# Mutating a minibinder against OsmC

The target is osmotically inducible protein OsmC from the Asgard group.

Target sequence: MNDDSHEYTVKVDWTHDRVGNLSVEGKPTIQVSSPPEFEGPEGIISPEDLFVAAATSCLMTTFVTFTKRMRFDFKSFSCVGHGKLERVDKGFQFTKLLLKTNVEVESEDLKPKAERALELAGKYCLVSNSMKCPTEHENTVIVV

Starting minibinder: GKKYHFKREPGMTDNQADSAMFEMILEALDEQELDPARMTDEEFMELLEENGFEFYLEKYLNQ

In silico complex, binder last:
Amino acid sequence: MNDDSHEYTVKVDWTHDRVGNLSVEGKPTIQVSSPPEFEGPEGIISPEDLFVAAATSCLMTTFVTFTKRMRFDFKSFSCVGHGKLERVDKGFQFTKLLLKTNVEVESEDLKPKAERALELAGKYCLVSNSMKCPTEHENTVIVV
Amino acid sequence: GKKYHFKREPGMTDNQADSAMFEMILEALDEQELDPARMTDEEFMELLEENGFEFYLEKYLNQ
């Protein structure tokens, strides 16, 4: 079956200052706010965090899909995402994302397979492909 | 449908053979503008059968 479109709905309810509650039906609510550098409180996830988090989590889920398509297992996956926000003209804009990924596999024979799956995950990551700024990848695969 | 054949070279490991087969599948899917990351396992297996990749499917059936 080909489903050609999917829709996603997110709600934010303001509570005080620059703070609100982000909700998605049937999912845990999280608190959101402006970050401290833009006059928000410490310790609350910001829209900037969510922008980077979307790309980082999408890489993980896309990588897992390719491990299934390529029929191999891995021992661990972790990704640290870095978003660069800088003034462009008269406003702030994300100008680059950098995703640093580490995968552990059981054998040297699996290493090229995992490396290729990471490359494909970057190519087919729909979230980063929907962003205006470029995404760079630094991938590491080790045998454990 | 169109049928693809894979010839395993001497000294290839199972994982190397799987990778080579998957690259053939990726090229065929790119020609059809299909995204293998955004389909179910069942849809992927149907697509393999419809495009002549039974050699890749057979590995699932041997389990």

Every structure and binding effect described here is a computational prediction, not a measurement.

## Step 1

Should I expect L26->I to boost binding?

No, expect essentially no change. In the binder's first helix, L26 rests against target L120. Isoleucine is similarly hydrophobic but branches closer to the backbone, and it only grazes target F66, R116 and L120. Binder K59 and Y60 also lose their packing against target R71, at no evident net cost. The starting design remains the current lead.

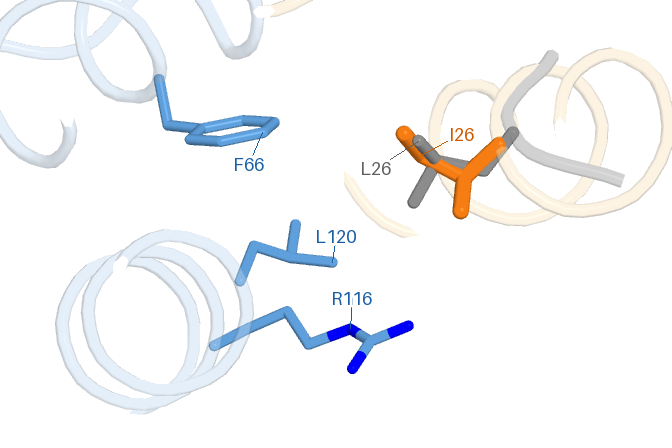
L26->I beside target F66, R116 and L120, with the old side chain gray, the new one orange and target residues blue. The close-ups each come from a single predicted structure, whose polar contacts are dashed; only those that persist from model to model count as bonds in the text.

## Step 2

Does F44->P leave binding intact?

No, it is predicted to impair binding. F44, in the binder's second helix, lies against target R69, and the proline variant cannot be placed reliably on the target. Losing an aromatic ring, a good partner for arginine, may be the cause, and proline could also distort the helix.

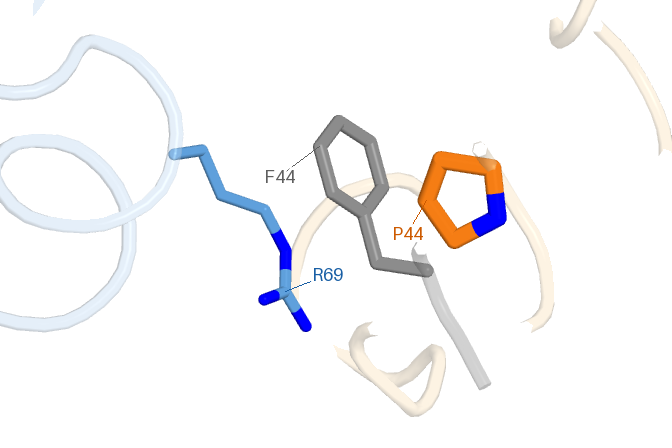
F44->P with target R69.

## Step 3

Does S19->W + A37->I improve complementarity with the target?

No, predicted binding worsens. Binder S19, in the first helix, just brushes target K113, while binder A37, in the following loop, sits against target F66. With both enlarged, no convincing bound arrangement emerges. Crowding is plausible, but neither mutation can be blamed individually.

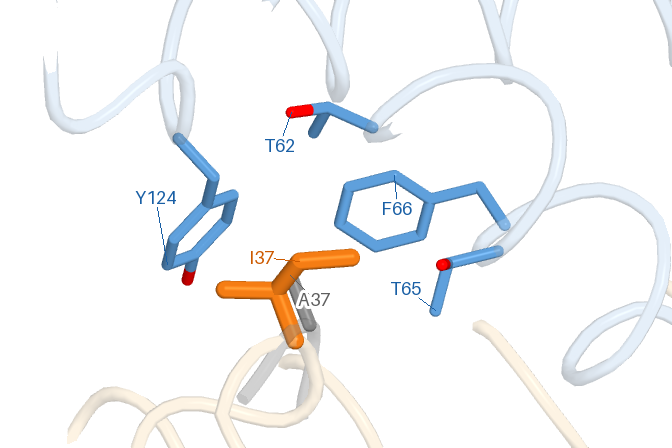
A37->I among target T62, T65, F66 and Y124.

## Step 4

Is F44->Q positive, negative or null for affinity?

Negative, by prediction. Glutamine replaces the ring lying against target R69, and the binder's placement becomes uncertain. Because glutamine suits helices well, the simplest inference covering both it and proline is that this position needs the broad packing surface of phenylalanine.

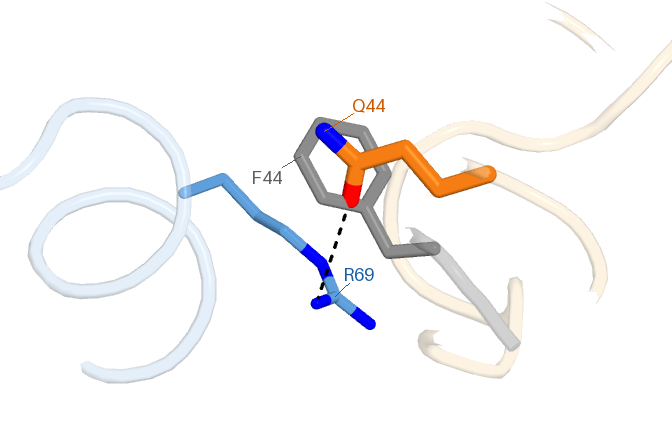
F44->Q with target R69.

## Step 5

Is D14->E an upgrade over the current lead?

Yes, it is a large upgrade in predicted binding, and this design becomes the current lead. Neither acidic side chain, at the start of the binder's first helix, keeps a steady hold on the target.

Elsewhere, binder D41 gains a salt bridge to target K68, and binder Y60 gains packing and a hydrogen bond with target R69, while binder Y56 loses its backbone hydrogen bond to target R71. The binder may be seated differently, though the contacts do not show how a slightly longer side chain would cause that.

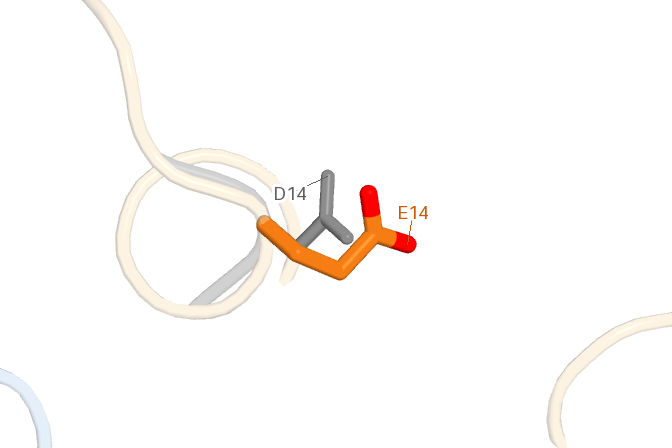
D14->E, with no target residue near enough to draw.

## Step 6

Should I expect R38->F + Y60->Q to strengthen binding?

No, expect a steep decline. In the binder's loop, R38 hydrogen-bonds to target T62 and leans on L126. Phenylalanine touches target Y124 and L126 but cannot supply that bond.

In the binder's third helix, Y60 lies against target K68, R69 and R71 and hydrogen-bonds to R69, whereas glutamine keeps only the R71 contact. Binder D41 and Q63 lose their links to target K68, and a backbone hydrogen bond to target R71 passes from binder K59 to Y56. Either mutation, or both, could be responsible.

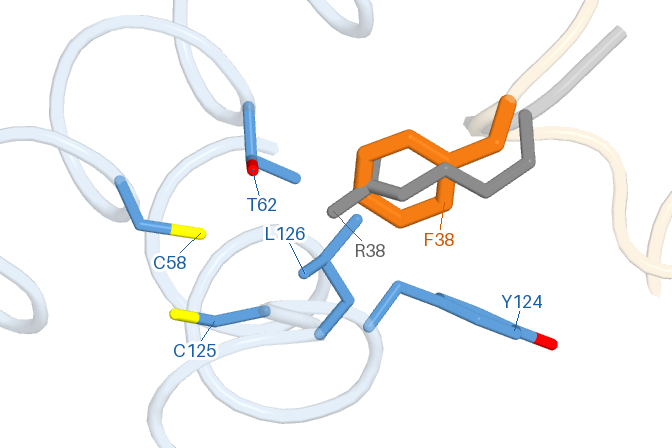
R38->F among target C58, T62, Y124, C125 and L126.

## Step 7

Does D35->L preserve binding?

No, predicted binding suffers badly. Binder D35, in the loop after the first helix, rests against target Y124. Leucine might seem a natural partner for that ring, yet the variant has no dependable position on the target. Aspartate often helps shape turns, so the loop may rely on its small, polar side chain.

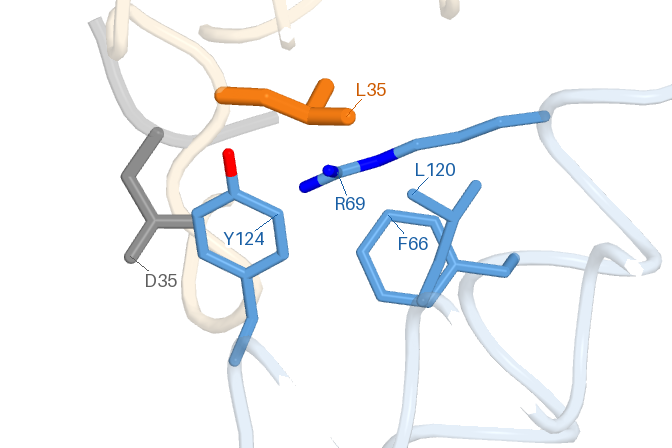
D35->L with target F66, R69, L120 and Y124.

## Step 8

Does M21->E make the binder a better match for the target?

Yes, computed binding improves, and the mutation joins E14 in the current lead. Neither methionine nor glutamate at this first-helix position touches the target consistently, so contacts do not explain the gain. Extra negative charge may suit a target site rich in lysine and arginine.

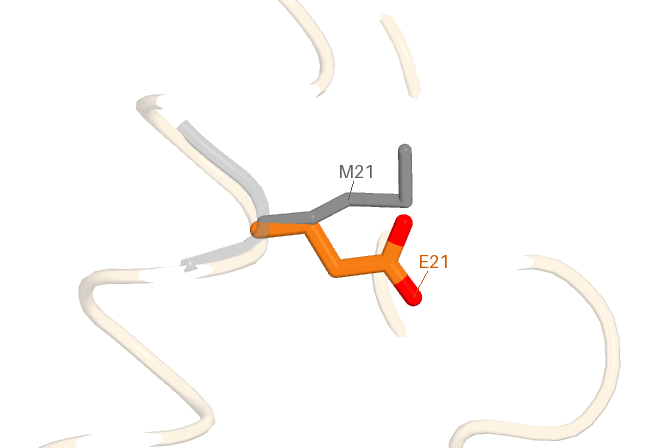
M21->E, with no target residue close enough to show.

## Step 9

How does D18->V rate for affinity: positive, negative or null?

Strongly negative, as modelled. From the binder's first helix, D18 forms salt bridges with target R71 and K113. Valine can form neither, and no trustworthy complex emerges. The missing charge is the likely cause, perhaps compounded by valine's weak preference for helices.

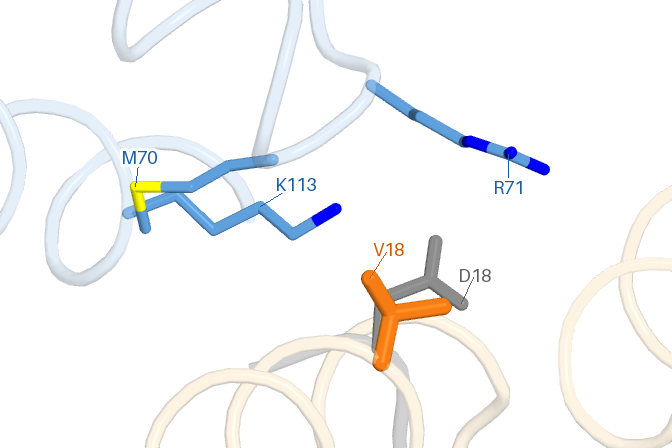
D18->V near target M70, R71 and K113.

## Step 10

Would E23->L be an upgrade on the current lead?

No, it is a major downgrade in predicted binding. Binder E23, also in the first helix, makes a salt bridge with target R116, which leucine only skims. Since leucine is comfortable in helices, the lost charge pairing is a likelier explanation than a damaged fold.

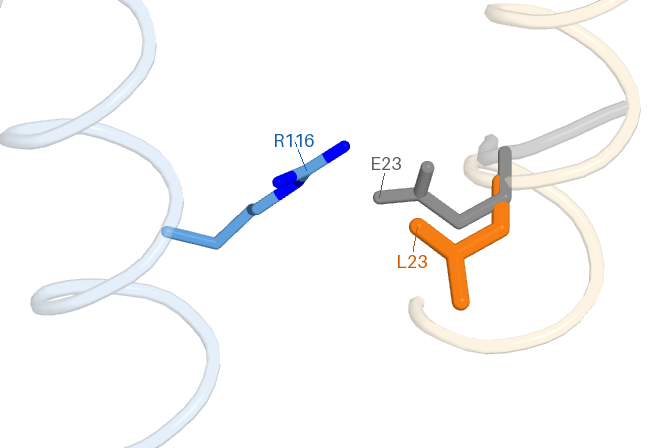
E23->L beside target R116.

## Step 11

Can I expect a binding boost from D35->F?

No, expect a decline. Phenylalanine meets target Y124 as aspartate does, but its neighbours in the binder loop lose contacts. P36 gives up its backbone hydrogen bond to target R69, A37 its packing against target F66, and R38 its hydrogen bond to target T62. Together with the leucine result, this suggests that larger hydrophobic residues here disturb the loop's shape.

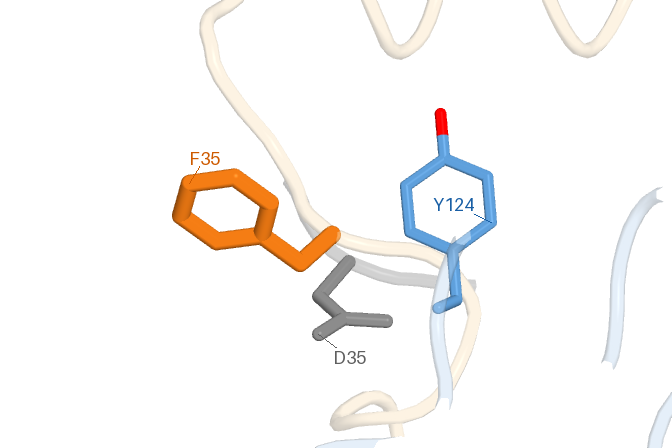
D35->F beside target Y124.

## Step 12

Does binding hold up under N15->Q?

No, it is predicted to weaken. Early in the binder's first helix, N15 touches and hydrogen-bonds to both target D109 and K113. The longer glutamine adds packing with target L110 but keeps only the hydrogen bond to K113, and binder T13 loses its hold on target D109 too. The shorter amide seems to have the more suitable reach.

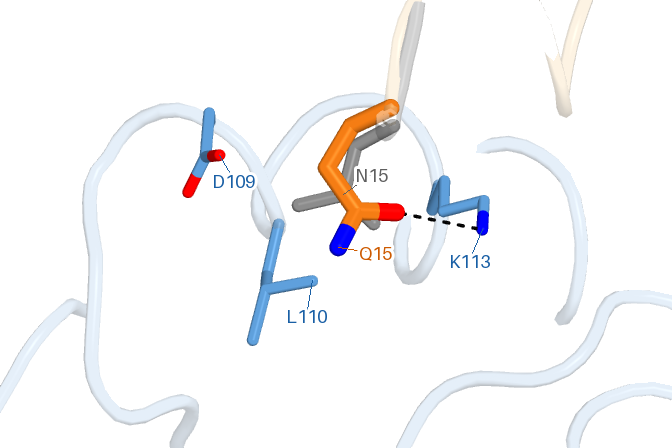
N15->Q with target D109, L110 and K113.

## Step 13

Does F22->I improve the fit at the interface?

No, modelled binding worsens sharply. F22 extends from the binder's first helix to nestle against target F66, R69 and M70. With isoleucine, it is unclear how the binder would sit. Hydrophobicity alone appears insufficient, probably because a smaller, branched side chain cannot span the surface that the ring covers.

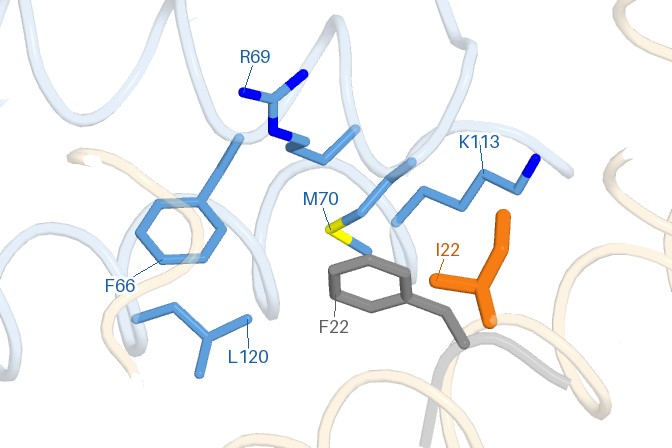
F22->I among target F66, R69, M70, K113 and L120.

## Step 14

Is S19->A + E43->Q positive, negative or null for affinity?

Null, by prediction, so neither mutation is kept. Alanine at binder position 19 brushes target K113 just as serine does. In the binder's second helix, E43 touches target M1, a contact that glutamine does not maintain, while binder A37 gains packing with target Y124. These changes appear either minor or offsetting.

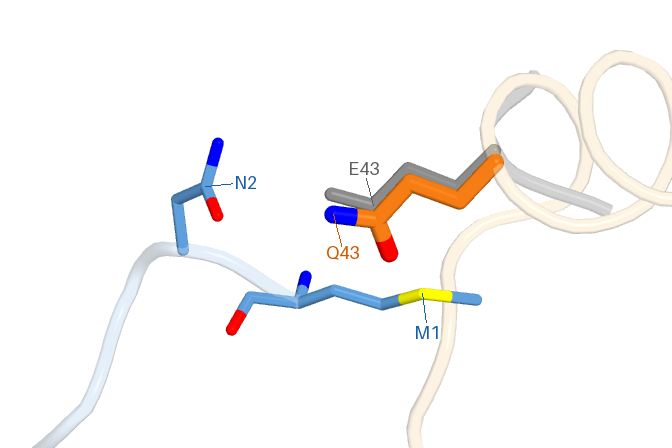
E43->Q near target M1 and N2.

## Step 15

Is K59->H an advance on the current lead?

No, it is a large setback for predicted binding. K59, in the binder's third helix, puts a positive charge near target R71, but also lies against it and hydrogen-bonds to it through the binder's backbone. Histidine hardly reaches that arginine. Binder Y56 regains its backbone bond to target R71, but binder Y60 loses its packing and hydrogen bond with target R69. The lost contacts seem to outweigh any relief from repulsion.

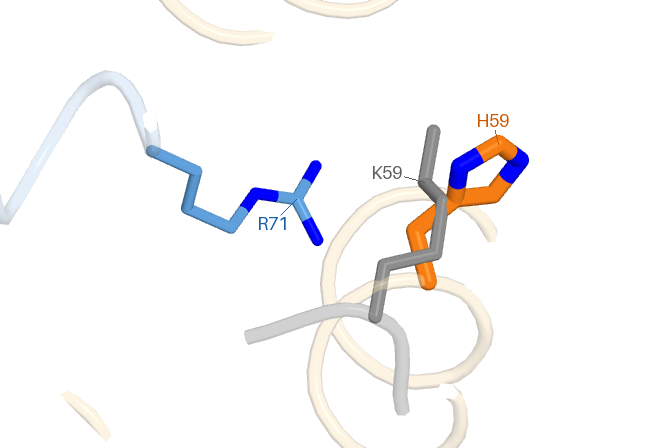
K59->H beside target R71.

## Step 16

Should I expect tighter binding from T40->I?

No, expect about the same, and the current lead stands. Just before the binder's second helix, both threonine and isoleucine make only glancing contact with target R69, so the added hydrophobic surface probably has little to cover. Binder A37 again picks up target Y124 without evident benefit.

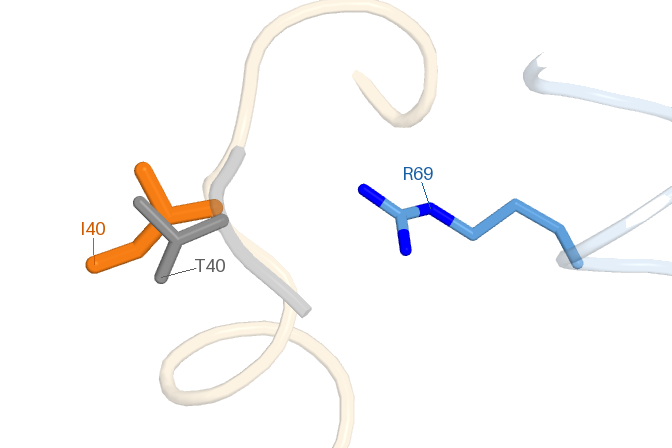
T40->I near target R69.

## Step 17

Does L29->I + L61->K leave binding intact?

Yes, and it is predicted to improve it, so both mutations enter the current lead. Binder positions 29 and 61, in the first and third helices, have no lasting target contact before or after. Packing against target Y124 shifts from binder D35 to A37, but that A37 contact also appears in two neutral steps, so it hardly explains the gain. Neither mutation can be credited alone.

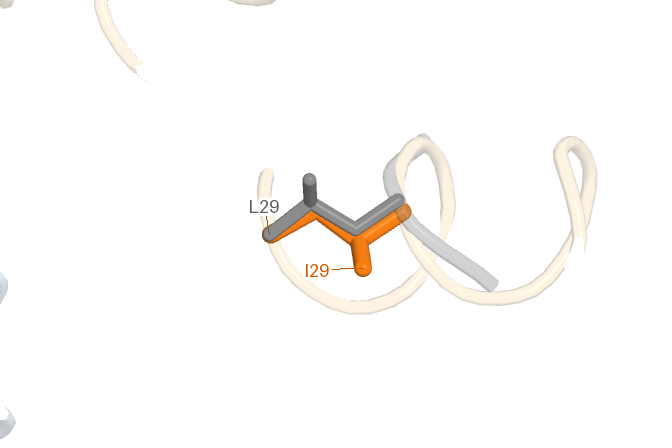
L29->I, with no target residue near enough to draw.

## Which design comes out best?

The best design carries D14->E + M21->E + L29->I + L61->K and is predicted to bind far better than the start, with a confidently modelled interface.

Final sequence: GKKYHFKREPGMTENQADSAEFEMILEAIDEQELDPARMTDEEFMELLEENGFEFYLEKYKNQ

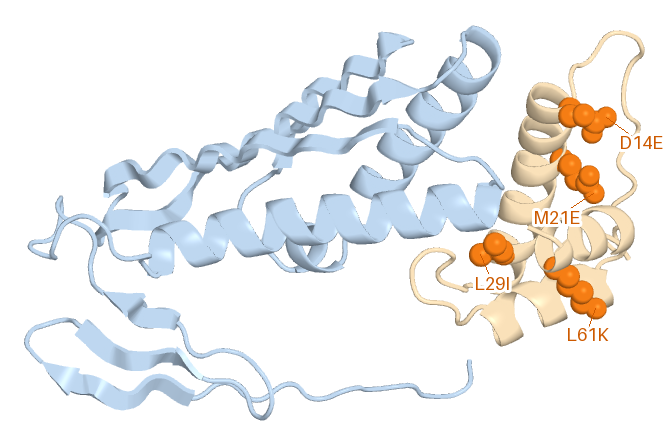
The final complex, with the target pale blue, the binder pale orange and side chains that differ from the start as orange spheres.

## What does this target want from a binder?

The predictions favor acidic residues facing the target's basic ones: binder D18 for target R71 and K113, and binder E23 for target R116. Nearby, they favor the short polar side chains of binder T13 and N15, which hydrogen-bond to target D109.

Around target R69, they favor aromatic rings at binder F22 and F44. Binder Y56, K59 and Y60 extend this patch to target R71, with lysine preferred to histidine at 59 despite its charge. The binder's loop from P36 to M39 engages target T62, F66, R69, Y124 and L126, and fares best with aspartate at 35 among the residues tried.

The changes to avoid are replacing the salt-bridging acids with hydrophobic residues, removing those rings, lengthening binder N15 and putting hydrophobic bulk at binder D35. Binder positions 26 and 40 tolerate isoleucine. All the retained mutations lack steady target contact, so the predictions favor preserving the contact residues and exploring around them, including glutamate at binder positions 14 and 21.